Editing a minibinder against bacteriohemerythrin

The target is bacteriohemerythrin from Arenimonas.

Target sequence: MQILVWNDGLDIGIDVIDGQHRTIADNLNRLARARHGGGSDEVAQVFEQTADYALFHFGFEESLLEEAGYELLDSHRRAHAVFIDRVRALQDRFRAGEDTSEALHALLADWLFNHIRHEDRAYVDAVRAYMGATRN

Starting binder sequence: SLKRLERALRKAVSSEKKPKKKKKLKKVLDQVLDIFEKLEDDSDKAIEEAKKLVESNGFNTQQNSDLNFFIFLLEIGPDKDHIKKARKYLKKL

Modelled complex:
């Protein structure tokens, strides 16, 4: 499992969302480290924390987009639904005794890079207008 | 309204047969009602209580998302519009 190095190019300019994206990356790195040096209990704990946080983030982001009135919210939800279903399937398999930690790491690392760069940036203007925040 | 939420939550507590779970639901009810009472008059205390609620309860992922979005709405500005929207997410619990 690769260690992810965050760079400022992945920030979209919405502080709460950028923080959540960074937390996902940190959790993926914790999962990679737990696999190399941790016991099976630590791997299971970090696995569940990583999966749960990703699911939390999807829900938070969709609430933000709904309240901001983002016109492509349904399309964004459909993109999330694919990843949500896959994350939950990996959780179920993990709880049944299969070690799906490498698959979860690969799924979320791919999501983090591609989803942020191509889908999340599309909503930035709508969310900034909603929040009235000073842009940097 | 707060009265309708209070009635619904009290009904949920009264219908729970397991004493330990019933006590936990009652604690959550009291915390939620306290947050609602503070929303318009002391949003900083409402935020503080909401953070404690998140920390002290084993909420599922959607509930945690809703509570953290409640906190977010108050943190970006506790005006009437944000308080109205925040009530929506607190009620989802």

All structures and binding changes here are computed predictions, unconfirmed by measurement.

The first candidate edits the binder's Phe69 to Trp, Leu73 to His and Tyr89 to Trp. On the target, Phe69 packs against Phe60, Ser63, Leu64 and Glu67, Leu73 grazes Tyr130, and Tyr89 hydrogen-bonds to Glu67. Following these edits, predicted binding is greatly reduced, so the starting design remains the reference, the best design so far. No reliable complex emerges; tryptophan may be too bulky here.

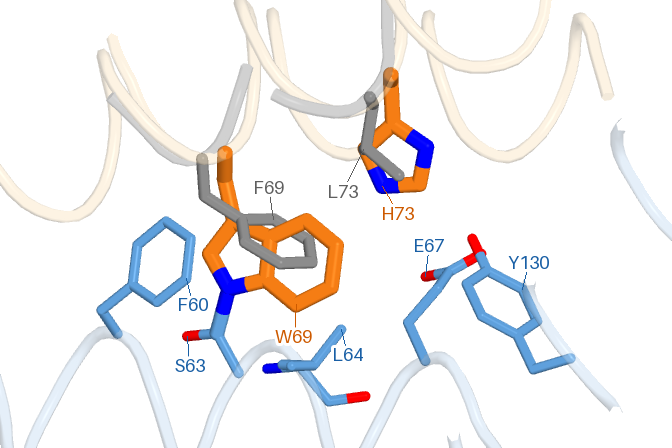
Phe69 to Trp and Leu73 to His near the target's Phe60, Leu64 and Tyr130, with old side chains gray, new ones orange and target residues blue. The close-ups each come from a single predicted structure, whose polar contacts are dashed; some don't hold up in repeat predictions, and the text doesn't count them.

The next candidate edits the binder's Phe69 to His, Tyr89 to Phe and Lys88 to Arg. Lys88 forms salt bridges with the target's Glu66 and Glu67. These edits likely disfavor complex formation strongly, and the binder's position becomes uncertain. Both this candidate and the first replace Phe69 and Tyr89, suggesting that one or both matter.

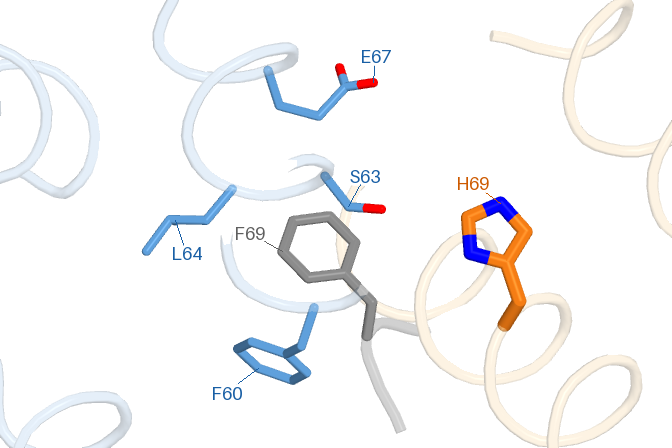
Phe69 to His, overlaid on the earlier pose, by the target's Phe60 and Leu64.

The binder's Lys22, in helix 2, has no lasting target contact and is edited to Arg. This variant is predicted to bind more tightly and becomes the reference. Arg22 makes no steady contact either, so any effect seems indirect. Elsewhere, the binder's Arg4 gains contacts with the target's Tyr130 and Thr134, while Lys85 and Lys88 each lose a salt bridge.

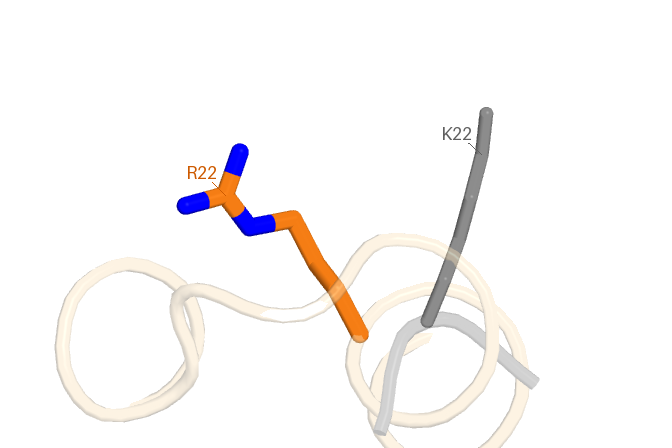
Lys22 to Arg, with the old binder overlaid on the new pose and no target residue near enough to draw.

Next come binder edits Arg4 to Gly, Arg7 to Gln and Phe72 to Leu. On the target, Arg4 hydrogen-bonds to Tyr130's backbone and Thr134, Arg7 pairs with Glu67, and Phe72 sits against Val16, Phe60, Leu64 and Met131. As a result of these edits, much predicted affinity is lost. The model cannot place the binder confidently, plausibly because polar anchors and hydrophobic bulk disappear together.

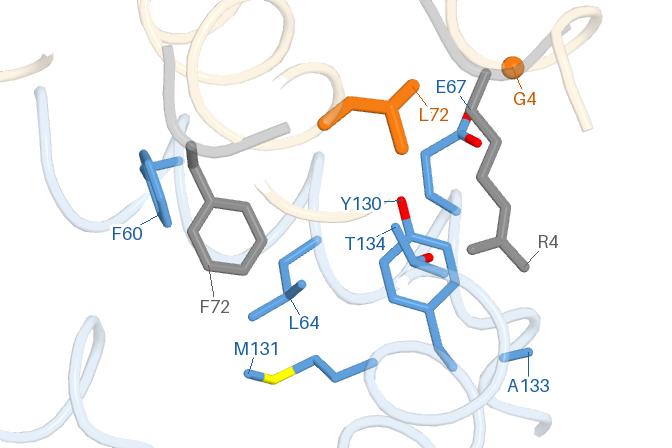
Phe72 to Leu and Arg4 to Gly, overlaid on the earlier pose, near the target's Phe60, Tyr130 and Thr134.

Another candidate edits the binder's Arg7 to Ile, Ser65 to Thr and Gly77 to Ile. Ser65 hydrogen-bonds to the backbone of the target's Phe56 and lies against Gly59, while Gly77 brushes Thr134. Predicted affinity turns out lower. Thr65 and Ile77 pack against the target, but the bonds from positions 7 and 65 vanish, as do those from the binder's Lys11. The added packing apparently cannot compensate.

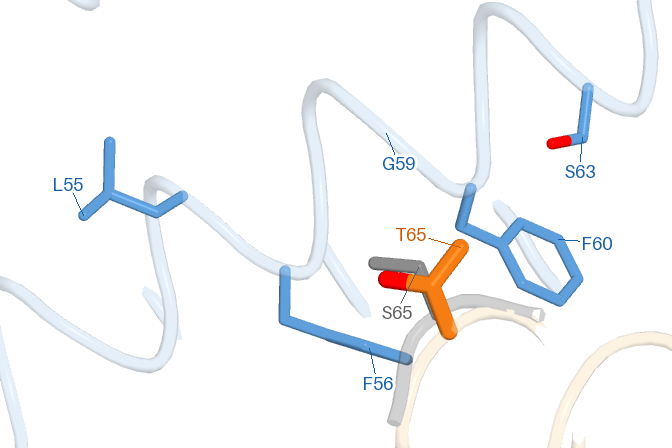
Ser65 to Thr beside the target's Phe56, Gly59 and Phe60.

Now the binder's Ser1 is edited to Gln, Ser65 to Gly and Ile76 to Met. Ser1 skims the target's Thr134, and Ile76 rests on it. Following these edits, modelled binding falls sharply, with no dependable pose. Glycine may loosen helix 4 and remove packing, though its share is not isolated.

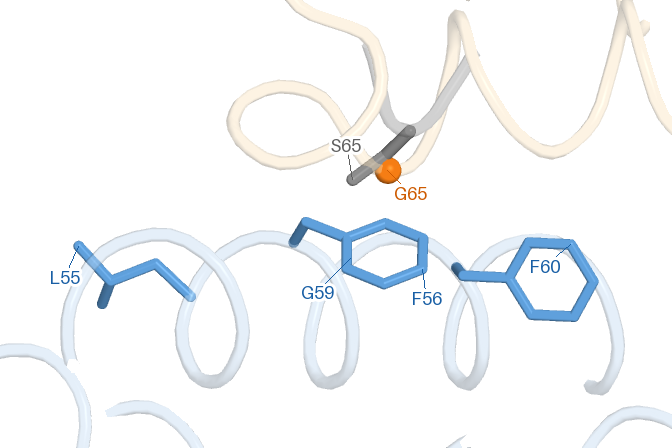
Ser65 to Gly near the target's Phe56, Gly59 and Phe60.

The next binder edits are Lys11 to Arg, Phe72 to Tyr and Gly77 to Leu. Lys11 bonds to the target's Ser63 and Glu66, and Phe72 occupies the hydrophobic patch. The combination likely disfavors complex formation considerably. The binder shifts: Leu77 meets the target's Thr134, Arg11 loses Ser63, and Tyr72 loses Leu64 and Met131. Tyrosine's hydroxyl may suit this nonpolar surface poorly.

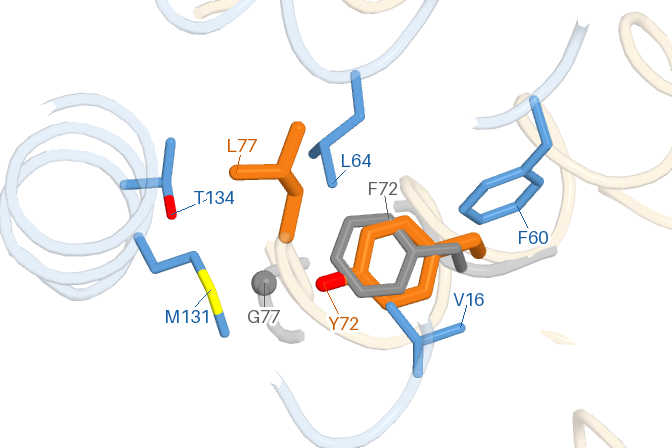
Phe72 to Tyr and Gly77 to Leu near the target's Val16, Phe60, Met131 and Thr134.

A further candidate edits the binder's Arg4 to Ile, Ser65 to Ile and Gly77 to Ala, where Arg4 and Ser65 both hydrogen-bond to target backbone. This variant is expected to bind far less tightly than the reference. Ile4 leaves the interface, Ile65 offers only packing, and the binder's Arg7 and Lys11 lose their salt bridges. New contacts from binder helix 5 seem a poor substitute.

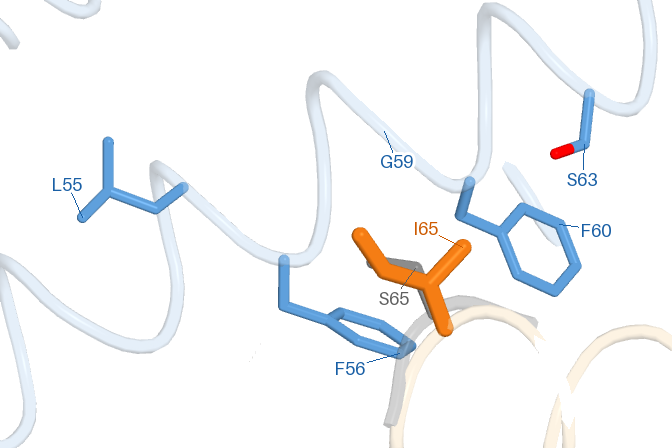
Ser65 to Ile beside the target's Phe56 and Gly59.

The binder's Leu53 is next edited to Ile, Ile76 to Leu and Gly77 to Asn. Leu53 has no steady target contact, while the other two lie by the target's Thr134. Predicted affinity is gained, and all three edits enter the reference. Leu76 now packs against the target's Met131, and Asn77 lightly touches Thr134 and Asn136. Leucine's shape may reach the hydrophobic surface better, although the credit cannot be divided.

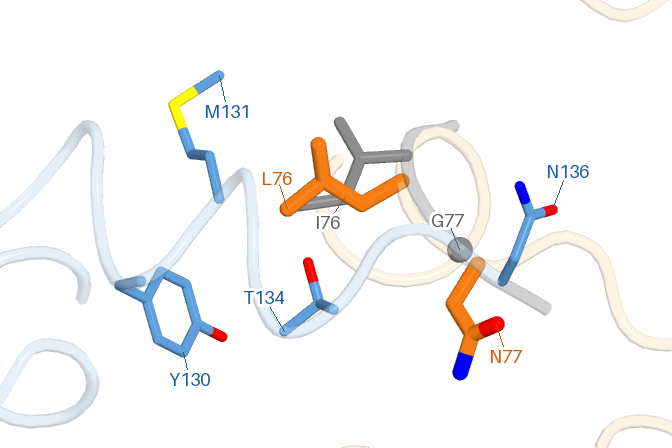
Ile76 to Leu and Gly77 to Asn near the target's Met131, Thr134 and Asn136.

The binder's Leu76, resting on the target's Met131, is edited alone to Arg. Computed affinity turns out much lower. Arg76 hydrogen-bonds to Met131's backbone but lies close to the target's Arg135, and the binder's Phe72 loses Met131. Charge repulsion and disturbed packing probably outweigh the new bond.

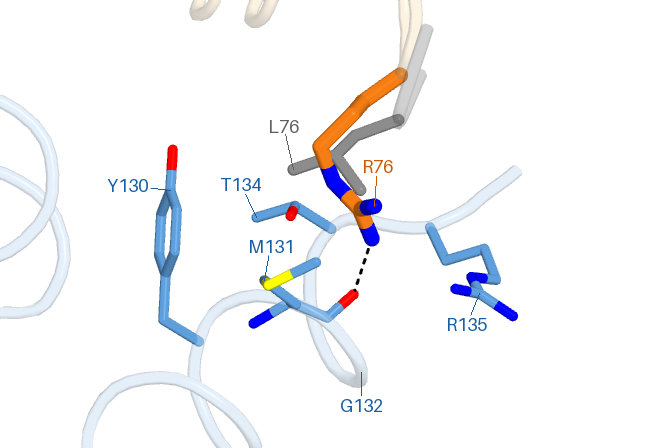
Leu76 to Arg beside the target's Met131 and Arg135.

The binder's Thr61, in helix 4 against the target's Leu55, is edited to Ser. Following this edit, predicted binding is enhanced, giving a new reference. Ser61 keeps Leu55 and hydrogen-bonds to the backbone of the target's Asp52, while the binder's Ser65 bonds to Phe60's backbone. Removing a methyl group may let the helices sit closer.

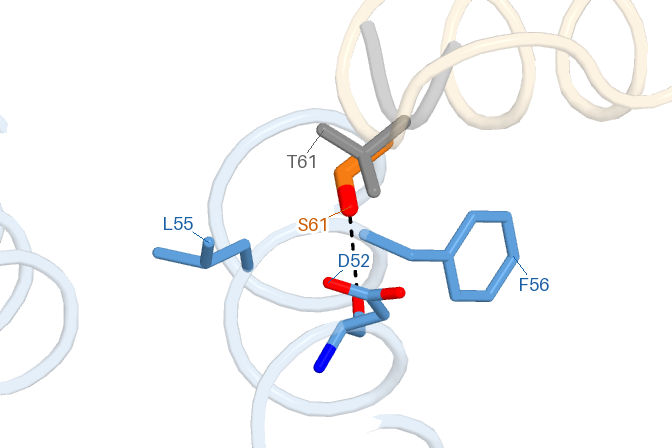
Thr61 to Ser beside the target's Asp52, Leu55 and Phe56.

Next are binder edits Ser65 to Asn, Phe72 to Ile and Asn77 to Tyr. In the reference, Ser65 bonds to the target backbone at Phe56 and Phe60, Asn77 does so at Thr134, and Phe72 covers the hydrophobic patch. The edits likely disfavor complex formation heavily. No trustworthy pose remains; crowding at 65 and a missing ring at 72 are both plausible causes.

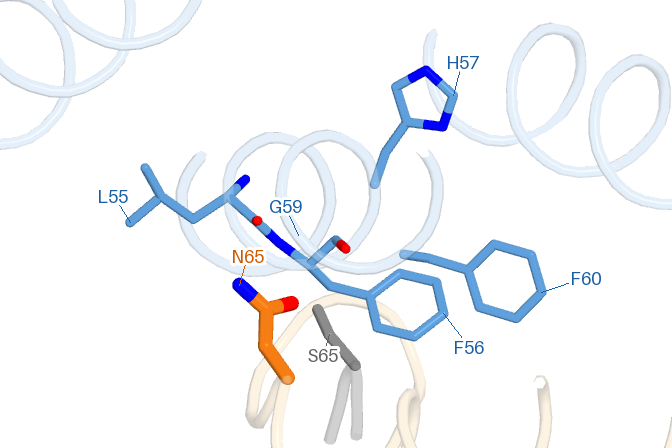
Ser65 to Asn, overlaid on the earlier pose, near the target's Phe56, Gly59 and Phe60.

Another candidate edits the binder's Ser61 to Thr, Leu76 to Ile and Asn77 to Gly, restoring their starting identities. Leu76 currently contacts the target's Met131, Thr134 and Arg135, while Ser61 and Asn77 bond to target backbone. The variant is predicted to bind much less tightly. Those bonds disappear and Ile76 keeps only Thr134, supporting the earlier edits as a group.

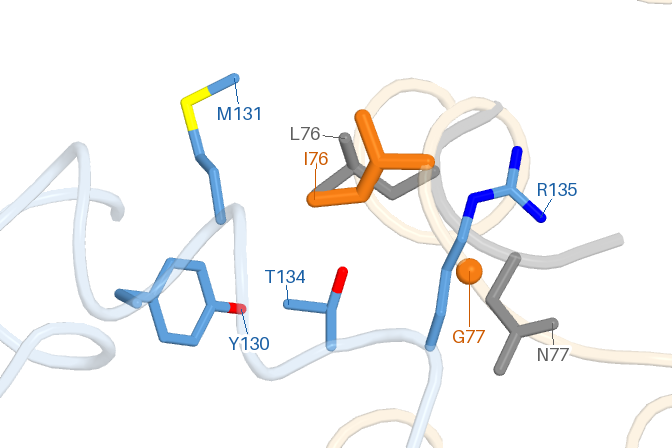
Leu76 to Ile and Asn77 to Gly near the target's Met131, Thr134 and Arg135.

Now come binder edits Ser61 to Gln, Gln62 to Ala and Phe72 to Leu. Gln62 only grazes the target's Gly59, beside Ser61's bond to Asp52. As a result of the edits, a great deal of modelled affinity is lost. On the target, Ala62 meets Tyr53, Gln61 loses Asp52, and Leu72 retains only Phe60. Leucine seems too small to span the patch.

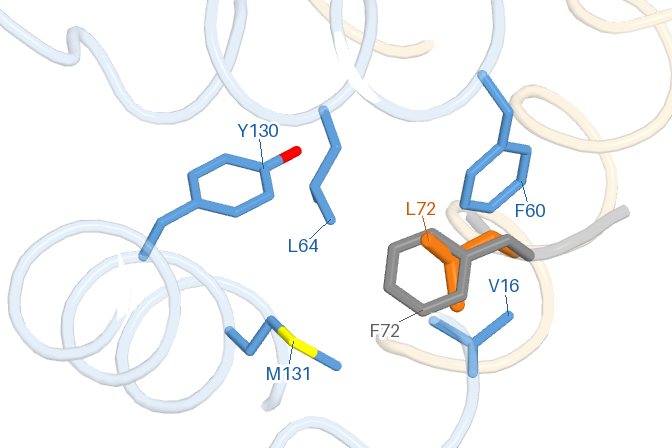
Phe72 to Leu near the target's Val16, Phe60, Leu64 and Met131.

The binder's Asn68, lying against the target's Phe56 and Phe60, is edited to Ala. Predicted affinity turns out far lower. Ala68 touches the same rings, so local contacts do not explain the drop. Farther away, the binder's Arg4 and Arg7 lose their bonds to the target's Thr134 and Glu67.

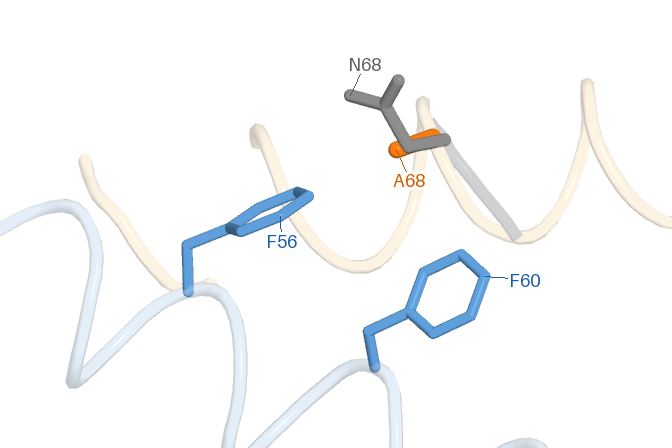
Asn68 to Ala beside the target's Phe56 and Phe60.

The next candidate combines binder edits Glu16 to Ser, Ser65 to Ala and Asn68 to Ala. Glu16 has no steady target contact, while the other two face the target's Phe56 and Phe60. Following these edits, computed binding is enhanced, and this becomes the reference. Ala65 gives up its hydrogen bonds but packs against the target's Phe56, Gly59 and Phe60, and the binder's Ser61 gains Phe56. The alanines may form a snug nonpolar face, though Ser16 could contribute indirectly. Since Ala68 alone fared badly, its effect depends on context.

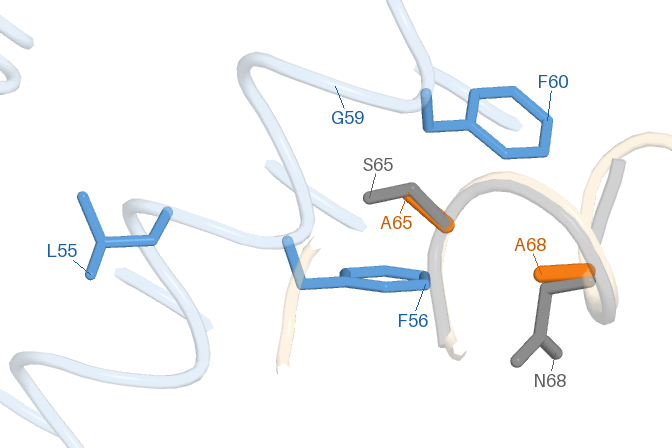
Ser65 to Ala and Asn68 to Ala against the target's Phe56, Gly59 and Phe60.

Next, the binder's Lys11 is edited to Arg, Phe72 to Tyr and Leu76 to Phe. Lys11 bonds to the target's Ser63 and Glu66, while Phe72 and Leu76 share Met131. These edits likely disfavor complex formation strongly. Arg11 adds a salt bridge to the target's Glu67, but Tyr72 again loses Leu64 and Met131, and Phe76 merely skims Thr134. Lost hydrophobic packing probably dominates.

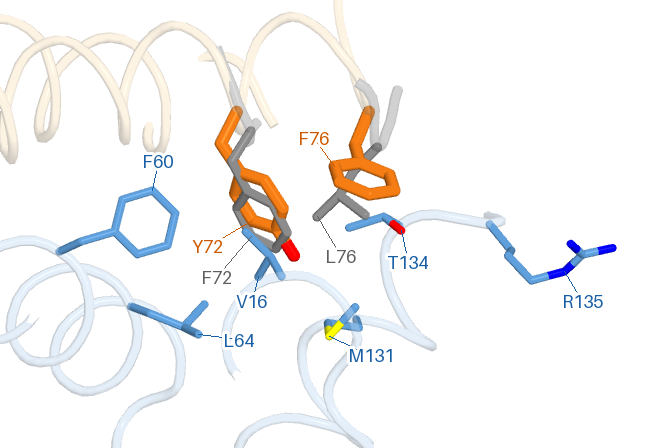
Phe72 to Tyr and Leu76 to Phe near the target's Leu64, Met131 and Thr134.

The binder's Gln62, in glancing contact with the target's Gly59, is edited to Ile. This variant is expected to bind far less tightly than the reference. Ile62 packs against the target's Tyr53, but the binder's Arg4, Lys11 and Ser61 lose hydrogen bonds to Thr134, Ser63 and Asp52. The new contact may pull the binder out of alignment.

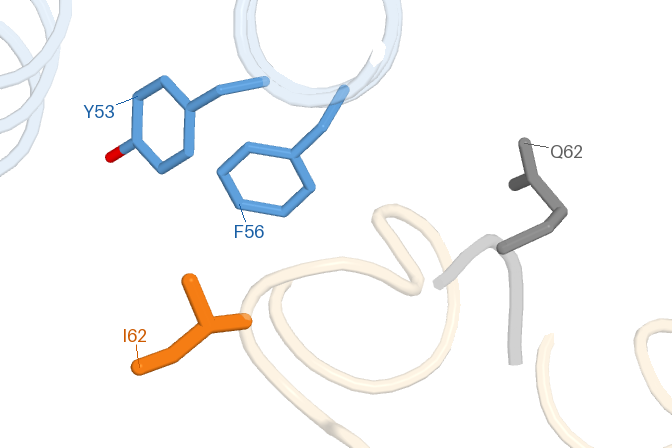
Gln62 to Ile, with the old binder overlaid on the new pose, near the target's Tyr53 and Phe56.

The best design carries Glu16 to Ser, Lys22 to Arg, Leu53 to Ile, Thr61 to Ser, Ser65 to Ala, Asn68 to Ala, Ile76 to Leu and Gly77 to Asn. It is predicted to bind far better than the start, with a confidently modelled interface.

Final binder sequence: SLKRLERALRKAVSSSKKPKKRKKLKKVLDQVLDIFEKLEDDSDKAIEEAKKIVESNGFNSQQNADLAFFIFLLELNPDKDHIKKARKYLKKL

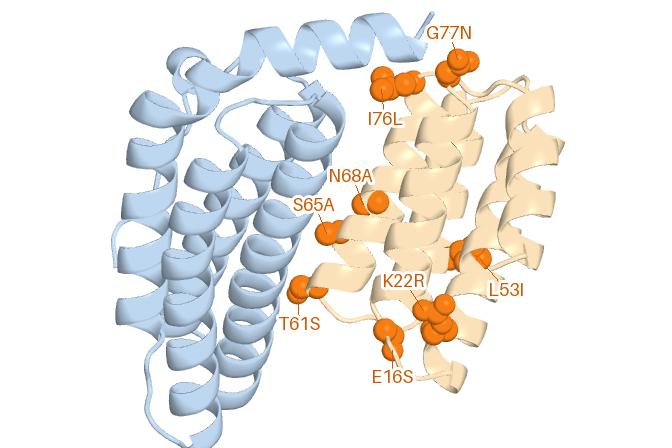
The final complex, with the target pale blue, the binder pale orange and side chains differing from the start as orange spheres.

The predictions favor a binder whose helix 4 runs from small side chains to large hydrophobic ones. Ser61 bonds to the backbone of the target's Asp52, and Ala65 and Ala68, introduced together, lie against its Phe56 and Phe60. The binder's Phe69 and Phe72 cover the target's Phe60 and Leu64, with Phe72 reaching Val16 and Met131, where the binder's Leu76 also packs. Polar residues secure the edges: the binder's Arg4 and Asn77 bond to the target's Thr134, Arg7 to Glu67, and Lys11 to Ser63 and Glu66.

The predictions disfavor positive charge at binder position 76, isoleucine at 62, and alanine at 68 on its own. Replacing Phe69 or Phe72, enlarging residue 65 and removing Arg4 or Arg7 also fared poorly, though always alongside other edits. For this target, a new contact seldom appears worth disturbing the existing hydrophobic packing or its flanking polar bonds.